# Single edits to a nanobody against a VOC domain-containing protein

A glutamine stands out among the largely nonpolar side chains at the binding site of the target, a VOC domain-containing protein. It sits on a strand and hydrogen-bonds to the backbone of the third complementarity-determining region (CDR3) of the binder, a nanobody. All structures and changes in binding described here are computed predictions rather than measurements.

Target sequence: MNIIVTSIFVQDQDKALDFYTNTLGFVKKHDVPSGAYRWITVVSPEAQEGTELLLEPNEHPAAKEYQKKLFADGIPVTMFGVPDIQEEYQRLINQGVRFTMKPTKTGDITIAVFDDTCGNLIQIIEQQ

Starting nanobody sequence: EVQLVESGGGLVQPGGSLTLSCAASGFDLKHFRMAWYRQAPGKKRELVAGITGVGITKYMDSVKGRFTISRDNAKNSVYLQMNSLRAEDTAVYYCATSALLLISGSFSESLMNLWGQGTLVTVSS

Here is the predicted structure of the unmutated complex.
Amino acid sequence: MNIIVTSIFVQDQDKALDFYTNTLGFVKKHDVPSGAYRWITVVSPEAQEGTELLLEPNEHPAAKEYQKKLFADGIPVTMFGVPDIQEEYQRLINQGVRFTMKPTKTGDITIAVFDDTCGNLIQIIEQQ
Amino acid sequence: EVQLVESGGGLVQPGGSLTLSCAASGFDLKHFRMAWYRQAPGKKRELVAGITGVGITKYMDSVKGRFTISRDNAKNSVYLQMNSLRAEDTAVYYCATSALLLISGSFSESLMNLWGQGTLVTVSS
């Protein structure tokens, strides 16, 4: 059994695709019509054959409530790794990304949290 | 540099009480889960109590009703109130936190990446 697709809820799929590709630097892999929505997935540029991140519409009322409550409580929905968190932080703030937690060293690990503008907080962690 | 510093350990008689403190410096404790662990001589380190960033608590069975974990974000500190102490509570007590901020994170020892130096609690008649 392999993890081939995992998902996050997004408020607007077009806005999310723009943010996750043009701002975060992921690569779009699929963008296919699916009823009133699209099947949109992105991958890491370094791992284009790897697990896909699905940008799932938050149409279901449970999804909307989930996003609203986790966001209000400051809880990140998922975590991404970055090789240089200070460089990534500077790049992202220059593009207008709002961080709710600046790069913070906790023991040997440095983390940060930002608003993806799609209803989510995202944690990033420096990987060496 | 970020640190956790425990204090409040000491010698107490069975049935006595102690309050342990864990002060964080170099970061804001507000969003972090915090836990107390203890290690008795010759034993593995074990979770005593934990508290999430939103205040949800967890206790090991043997301390329920006797110990209370709390947080004071304004003082950037976490506390362990220990009542009705027993000889089996004798241990070095450690404060710890995790860089994992997701809701599904646990108080598993393997997920804790920042630890204090420990404070000794001795319960002896």

Numbering is sequential along each chain and follows no antibody scheme. The glutamine is target Gln123, and its partners are binder Ala99 and Leu101. Each variant makes one edit to the best design so far, which is initially the starting nanobody.

## 1. Isoleucine in place of Leu100

For the variant with isoleucine in place of Leu100, predicted affinity rises relative to the starting design. At this CDR3 position, leucine only grazes target Met79 and Gln123, whereas isoleucine, which branches nearer the backbone, settles against Met79. That closer nonpolar fit is the visible difference, although it need not be the cause of the gain. Ile100 is carried forward.

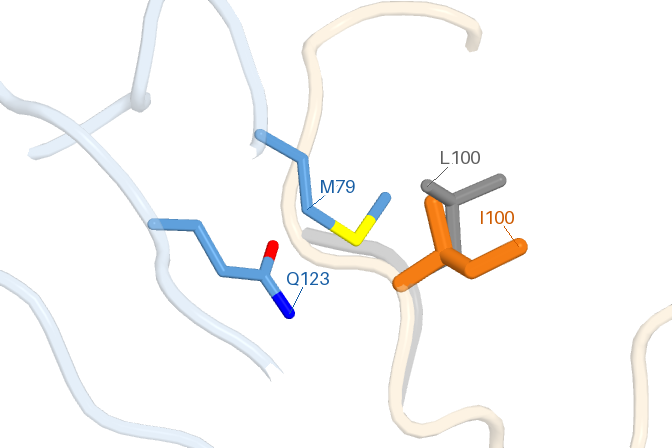
Isoleucine (orange) in place of binder Leu100 (gray), with target Met79 and Gln123 in blue. These views use one predicted model apiece and draw its polar contacts as dashes; some don't hold up in repeat predictions, and the text doesn't count them.

## 2. Tyrosine in place of Leu101

If tyrosine goes in place of Leu101, the best design so far is predicted to remain much the better binder. This CDR3 leucine lies against target Pro76, Met101, Ile111 and Gln123 while its backbone bonds to Gln123. Tyrosine yields no reliable bound arrangement, which suggests that its long, hydroxyl-tipped ring cannot fit this mostly nonpolar pocket. Leu101 stays.

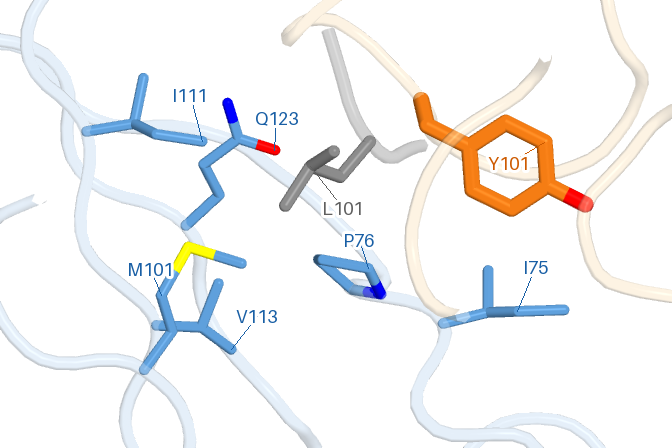
Tyrosine in place of binder Leu101, with target Ile75, Pro76, Met101, Ile111, Val113 and Gln123.

## 3. Aspartate in place of Leu101

With aspartate in place of Leu101, computed binding comes out far weaker than for the best design so far. The variant cannot be positioned with confidence, so its contacts are unknown. Aspartate is branched like leucine but shorter and charged, and burying it among target Pro76, Met101 and Ile111 would probably strip away its water with little compensation. The edit is dropped.

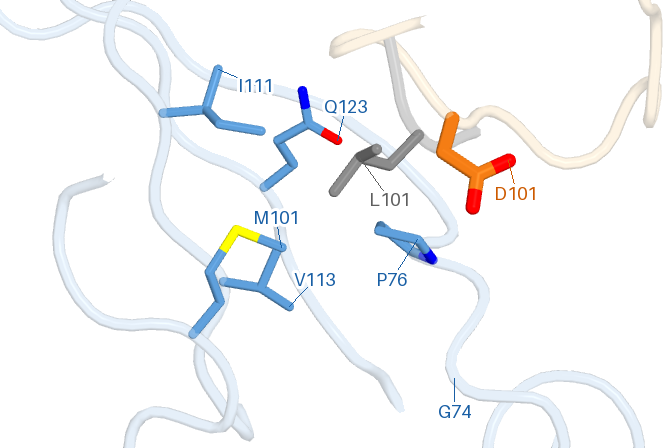
Aspartate in place of binder Leu101, with target Gly74, Pro76, Met101, Ile111, Val113 and Gln123.

## 4. Glutamine in place of Asn113

The variant with glutamine in place of Asn113 is dropped, as it is predicted to bind worse than the best design so far. Asparagine, late in CDR3, rests on target Ile109 and hydrogen-bonds to the backbone of target Thr106. Glutamine keeps the Ile109 contact but loses the bond. Its extra methylene presumably carries the same amide group out of alignment.

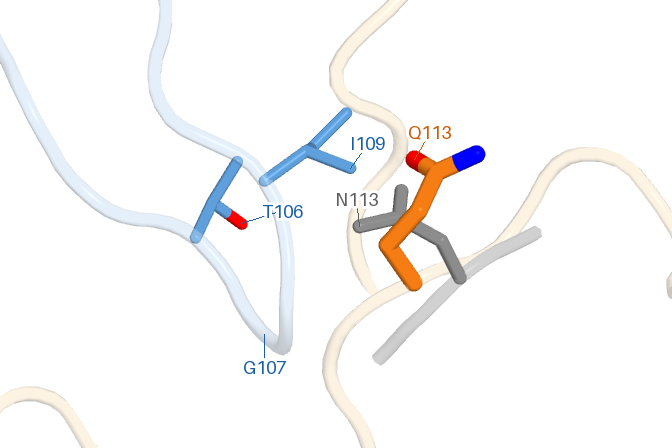
Glutamine in place of binder Asn113, with target Thr106, Gly107 and Ile109.

## 5. Phenylalanine in place of Leu102

Following the edit to phenylalanine in place of Leu102, the nanobody is expected to bind less tightly than the best design so far. This CDR3 leucine contacts target Pro76, Thr78, Met79 and Gln123, and the ring trades Gln123 for Val77. Nearby, binder Ala99 gains target Ile111, while binder Ile100 loses target Met79. The bulkier side chain appears to disturb the seating of the loop, and Leu102 stays.

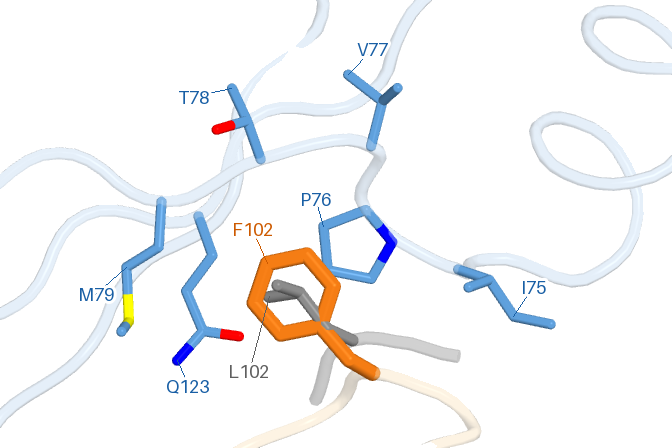
Phenylalanine in place of binder Leu102, with target Ile75 through Met79 and Gln123.

## 6. Histidine in place of Leu102

The binder is altered to carry histidine in place of Leu102. Its predicted grip is thereby greatly loosened relative to the best design so far. Leucine lies along target Pro76, Thr78, Met79 and Gln123, but no dependable pose emerges for histidine. A rigid, polar ring is probably a poor substitute for aliphatic packing here, and the edit is discarded.

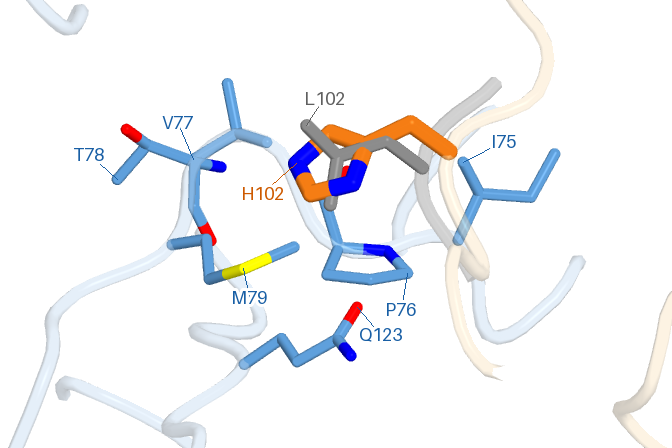
Histidine in place of binder Leu102, with target Ile75 through Met79 and Gln123.

## 7. Isoleucine in place of Val54

For the variant with isoleucine in place of Val54, predicted affinity stays level with the best design so far. Either side chain reaches from CDR2 to Asp73 on a target helix, and an additional nonpolar carbon plausibly offers little to that acidic residue. Elsewhere, binder Asn113 gains a second hydrogen bond to target Thr106, without evident benefit. Val54 is retained.

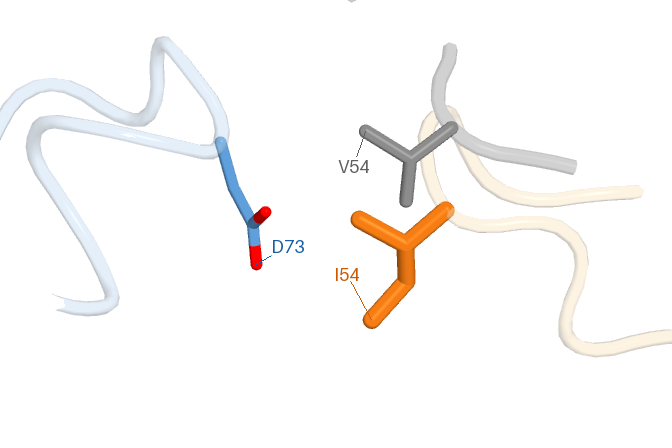
Isoleucine in place of binder Val54, with target Asp73.

## 8. Phenylalanine in place of His31

If phenylalanine goes in place of His31, the variant is predicted to match the best design so far. At this CDR1 position, both rings lean on target Met101. The contact seems not to depend on histidine's nitrogen atoms, as is reasonable against a flexible, nonpolar methionine. His31 stays.

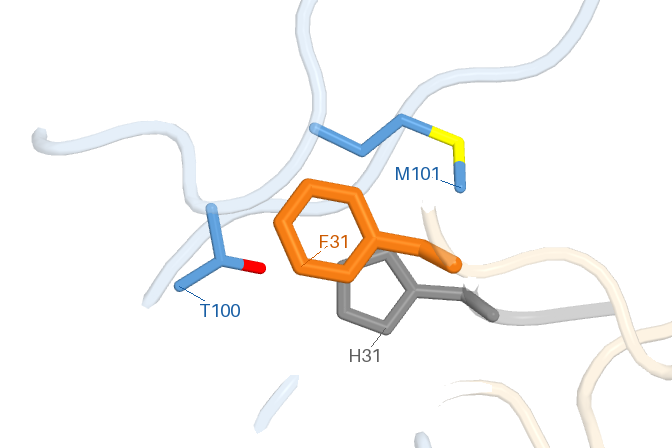
Phenylalanine in place of binder His31, with target Thr100 and Met101.

## 9. Histidine in place of Ile100

With histidine in place of Ile100, modelled binding comes out about equal to that of the best design so far. Isoleucine sits against target Met79, whereas histidine only brushes Met79 and Gln123, and binder Leu102 loses its Gln123 contact. In return, binder Ala99 reaches target Ile111 and binder Asn113 adds a hydrogen bond to target Thr106. These shifts may cancel out. Ile100 is retained.

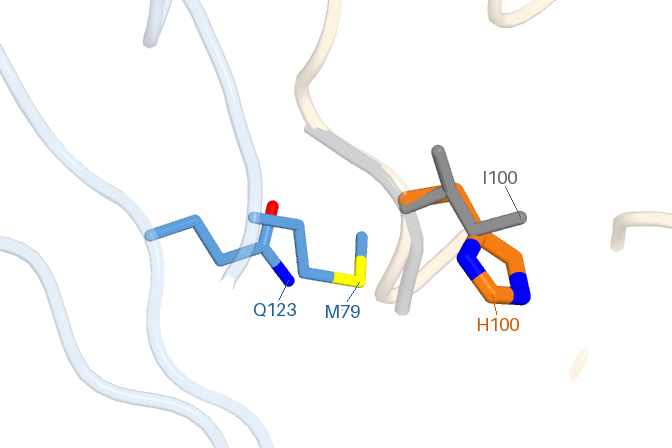
Histidine in place of binder Ile100, with target Met79 and Gln123.

## 10. Serine in place of Gly53

The variant with serine in place of Gly53 is kept, as it is predicted to bind better than the best design so far. Glycine at this CDR2 position has no lasting contact with the target, and serine only skims target Asp73 and Ile75. Such light contacts hardly explain the gain, though serine may help by making the loop less flexible. The design now carries Ser53 and Ile100.

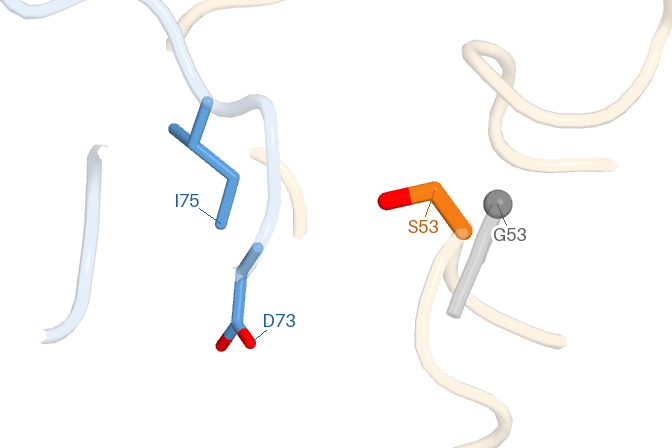
Serine in place of binder Gly53, with target Asp73 and Ile75.

## 11. Proline in place of Ile103

Following the edit to proline in place of Ile103, the nanobody is expected to bind more tightly than the best design so far. This CDR3 isoleucine touches target Ile75 in the starting design but has no consistent partner at this stage. Proline nestles against target Leu70, on a helix, and Ile75, in a loop. Its compact ring probably suits this nonpolar patch and may also stiffen CDR3. Pro103 joins Ser53 and Ile100.

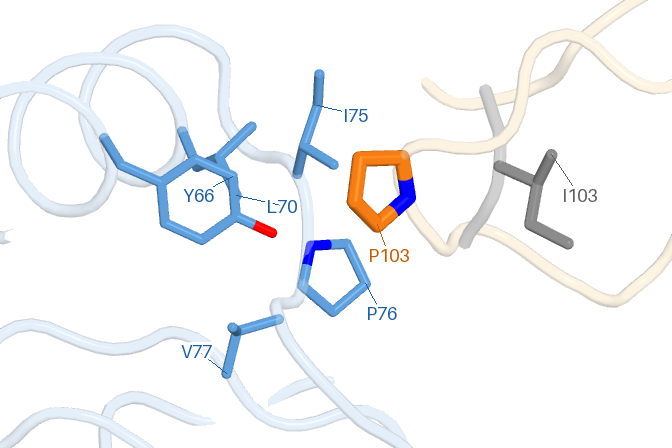
Proline in place of binder Ile103, with target Tyr66, Leu70, Ile75, Pro76 and Val77.

## 12. Isoleucine in place of His31

The binder is altered to carry isoleucine in place of His31. Its predicted grip remains about that of the best design so far. Isoleucine preserves the contact with target Met101 and adds Gly74, while binder Asn113 loses one of the two hydrogen bonds it now makes to target Thr106. Position 31 apparently needs no ring, but the edit is not carried forward.

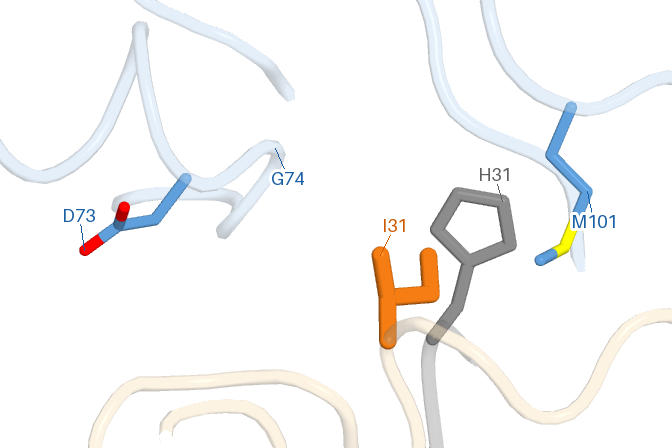
Isoleucine in place of binder His31, with target Asp73, Gly74 and Met101.

## 13. Phenylalanine in place of Pro103

For the variant with phenylalanine in place of Pro103, predicted affinity falls far below that of the best design so far. Proline's contacts with target Leu70 and Ile75 disappear, and the aromatic ring finds no stable replacement. Since isoleucine also trails proline, compactness or backbone shape seems to matter more here than nonpolar bulk. Pro103 stays.

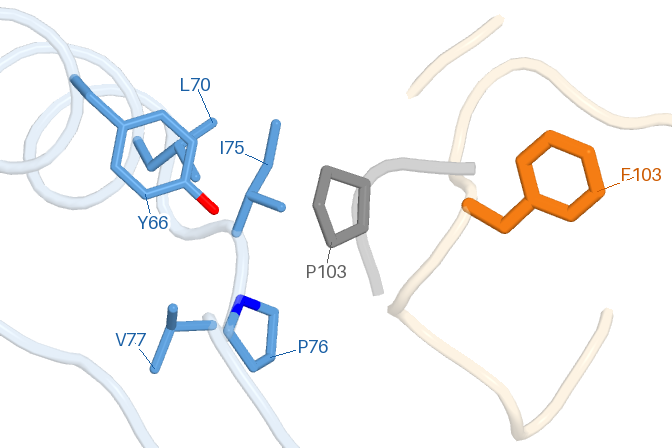
Phenylalanine in place of binder Pro103, with target Tyr66, Leu70, Ile75, Pro76 and Val77.

## 14. Phenylalanine in place of Leu102, with Ser53 and Pro103 present

If phenylalanine goes in place of Leu102 in this setting, the best design so far is predicted to be the better binder by a wide margin. The ring keeps leucine's contacts with target Pro76, Thr78 and Met79 and adds Val77. However, binder Ile100 loses target Met79, and binder Pro103 loses target Leu70. The extra reach again seems to come at the expense of neighbouring residues, and Leu102 is retained.

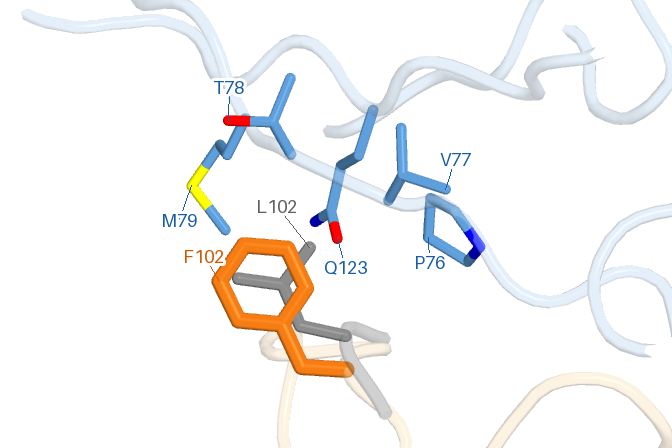
Phenylalanine in place of binder Leu102, with target Pro76 through Met79 and Gln123.

## 15. Phenylalanine in place of Leu101

With phenylalanine in place of Leu101, computed binding comes out much weaker than for the best design so far. The ring retains all of leucine's partners and the backbone bond to target Gln123, and it extends to target Val113. Yet binder Leu102 comes away from target Pro76 and Met79. An overfilled pocket probably displaces the adjacent residue, which also fits the tyrosine result. The edit is dropped.

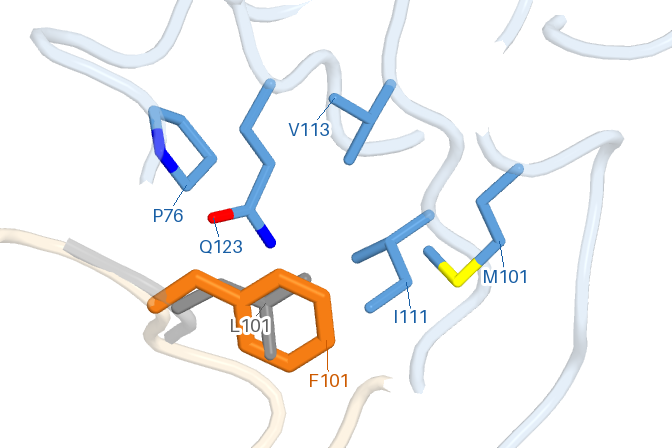
Phenylalanine in place of binder Leu101, with target Pro76, Met101, Ile111, Val113 and Gln123.

## 16. Lysine in place of Val54

The variant with lysine in place of Val54 is dropped, as it is predicted to bind far worse than the best design so far. Like valine, lysine lies against target Asp73, but no salt bridge appears despite the opposite charges. The contacts do not explain the loss. One possibility is the cost of confining a long, charged side chain without pairing its charge.

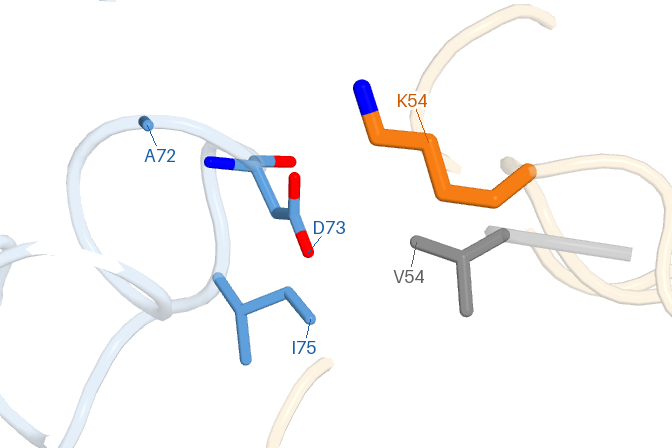
Lysine in place of binder Val54, with target Ala72, Asp73 and Ile75.

## 17. Aspartate in place of Asn113

Following the edit to aspartate in place of Asn113, the nanobody is expected to bind less tightly than the best design so far. Contact with target Ile109 survives, but both hydrogen bonds to target Thr106, including the one to its backbone, are lost. Aspartate matches asparagine in size but is charged and lacks a side-chain hydrogen-bond donor, which likely accounts for the difference. Asn113 stays.

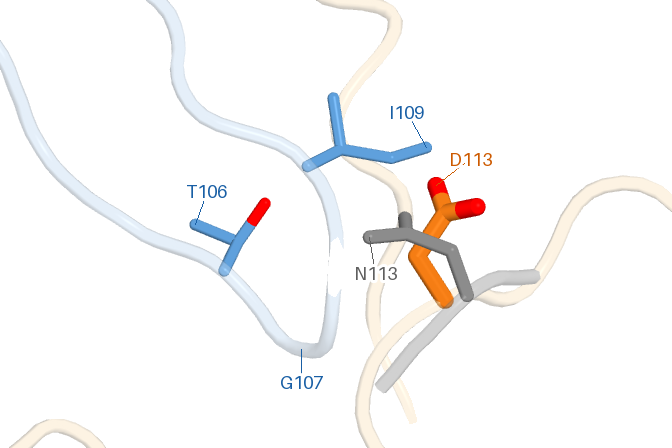
Aspartate in place of binder Asn113, with target Thr106, Gly107 and Ile109.

## 18. Methionine in place of Phe32

The binder is altered to carry methionine in place of Phe32. Its predicted grip is thereby loosened relative to the best design so far. This CDR1 ring spans target Met101, Thr106 and Ile111, whereas methionine makes only glancing contact with the first two. A narrow, flexible chain apparently cannot cover the same surface, and Phe32 is retained.

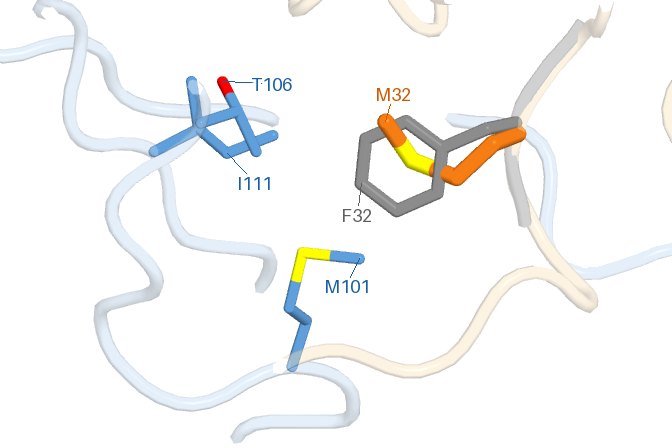
Methionine in place of binder Phe32, with target Met101, Thr106 and Ile111.

## The resulting design

The best design overall is variant 11, with serine in place of Gly53, isoleucine in place of Leu100 and proline in place of Ile103. It is predicted to bind far better than the starting nanobody, and its interface is modelled with moderate confidence.

Final nanobody sequence: EVQLVESGGGLVQPGGSLTLSCAASGFDLKHFRMAWYRQAPGKKRELVAGITSVGITKYMDSVKGRFTISRDNAKNSVYLQMNSLRAEDTAVYYCATSAILLPSGSFSESLMNLWGQGTLVTVSS

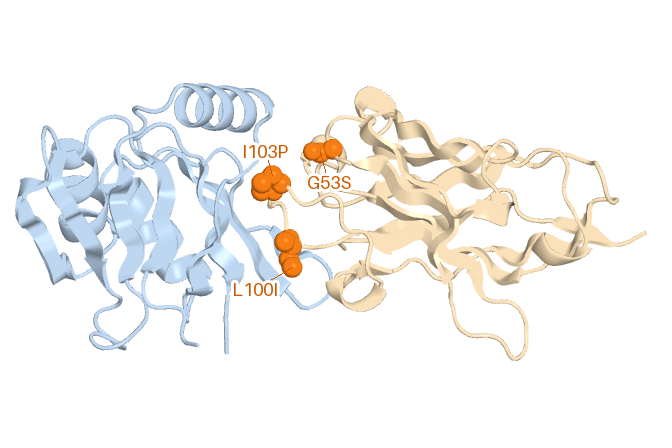
The whole final complex, with the target pale blue, the binder pale orange and the side chains that differ from the start as orange spheres.

## What the target wants from a binder

The predictions favor a closely fitted, nonpolar CDR3. Binder Leu101 fills the pocket formed by target Pro76, Met101 and Ile111, and its backbone joins that of binder Ala99 in bonding to target Gln123. Binder Leu102 lies along target Pro76, Thr78 and Met79, and binder Pro103 covers target Leu70 and Ile75.

Around this core, they favor a broad ring at binder position 32 and asparagine at 113, whose length and amide both appear necessary for bonding to the backbone of target Thr106. In the binder, serine is preferred to glycine at 53 and isoleucine to leucine at 100, where histidine does about as well as isoleucine. Position 31 accepts histidine, phenylalanine or isoleucine, and 54 accepts valine or isoleucine.

The binder edits they disfavor are aromatic rings at 101 to 103, aspartate at 101, glutamine or aspartate at 113, methionine at 32, and lysine at 54 despite its acidic neighbour on the target. In the core, a larger side chain that gains a contact while its neighbours lose theirs is predicted to weaken binding.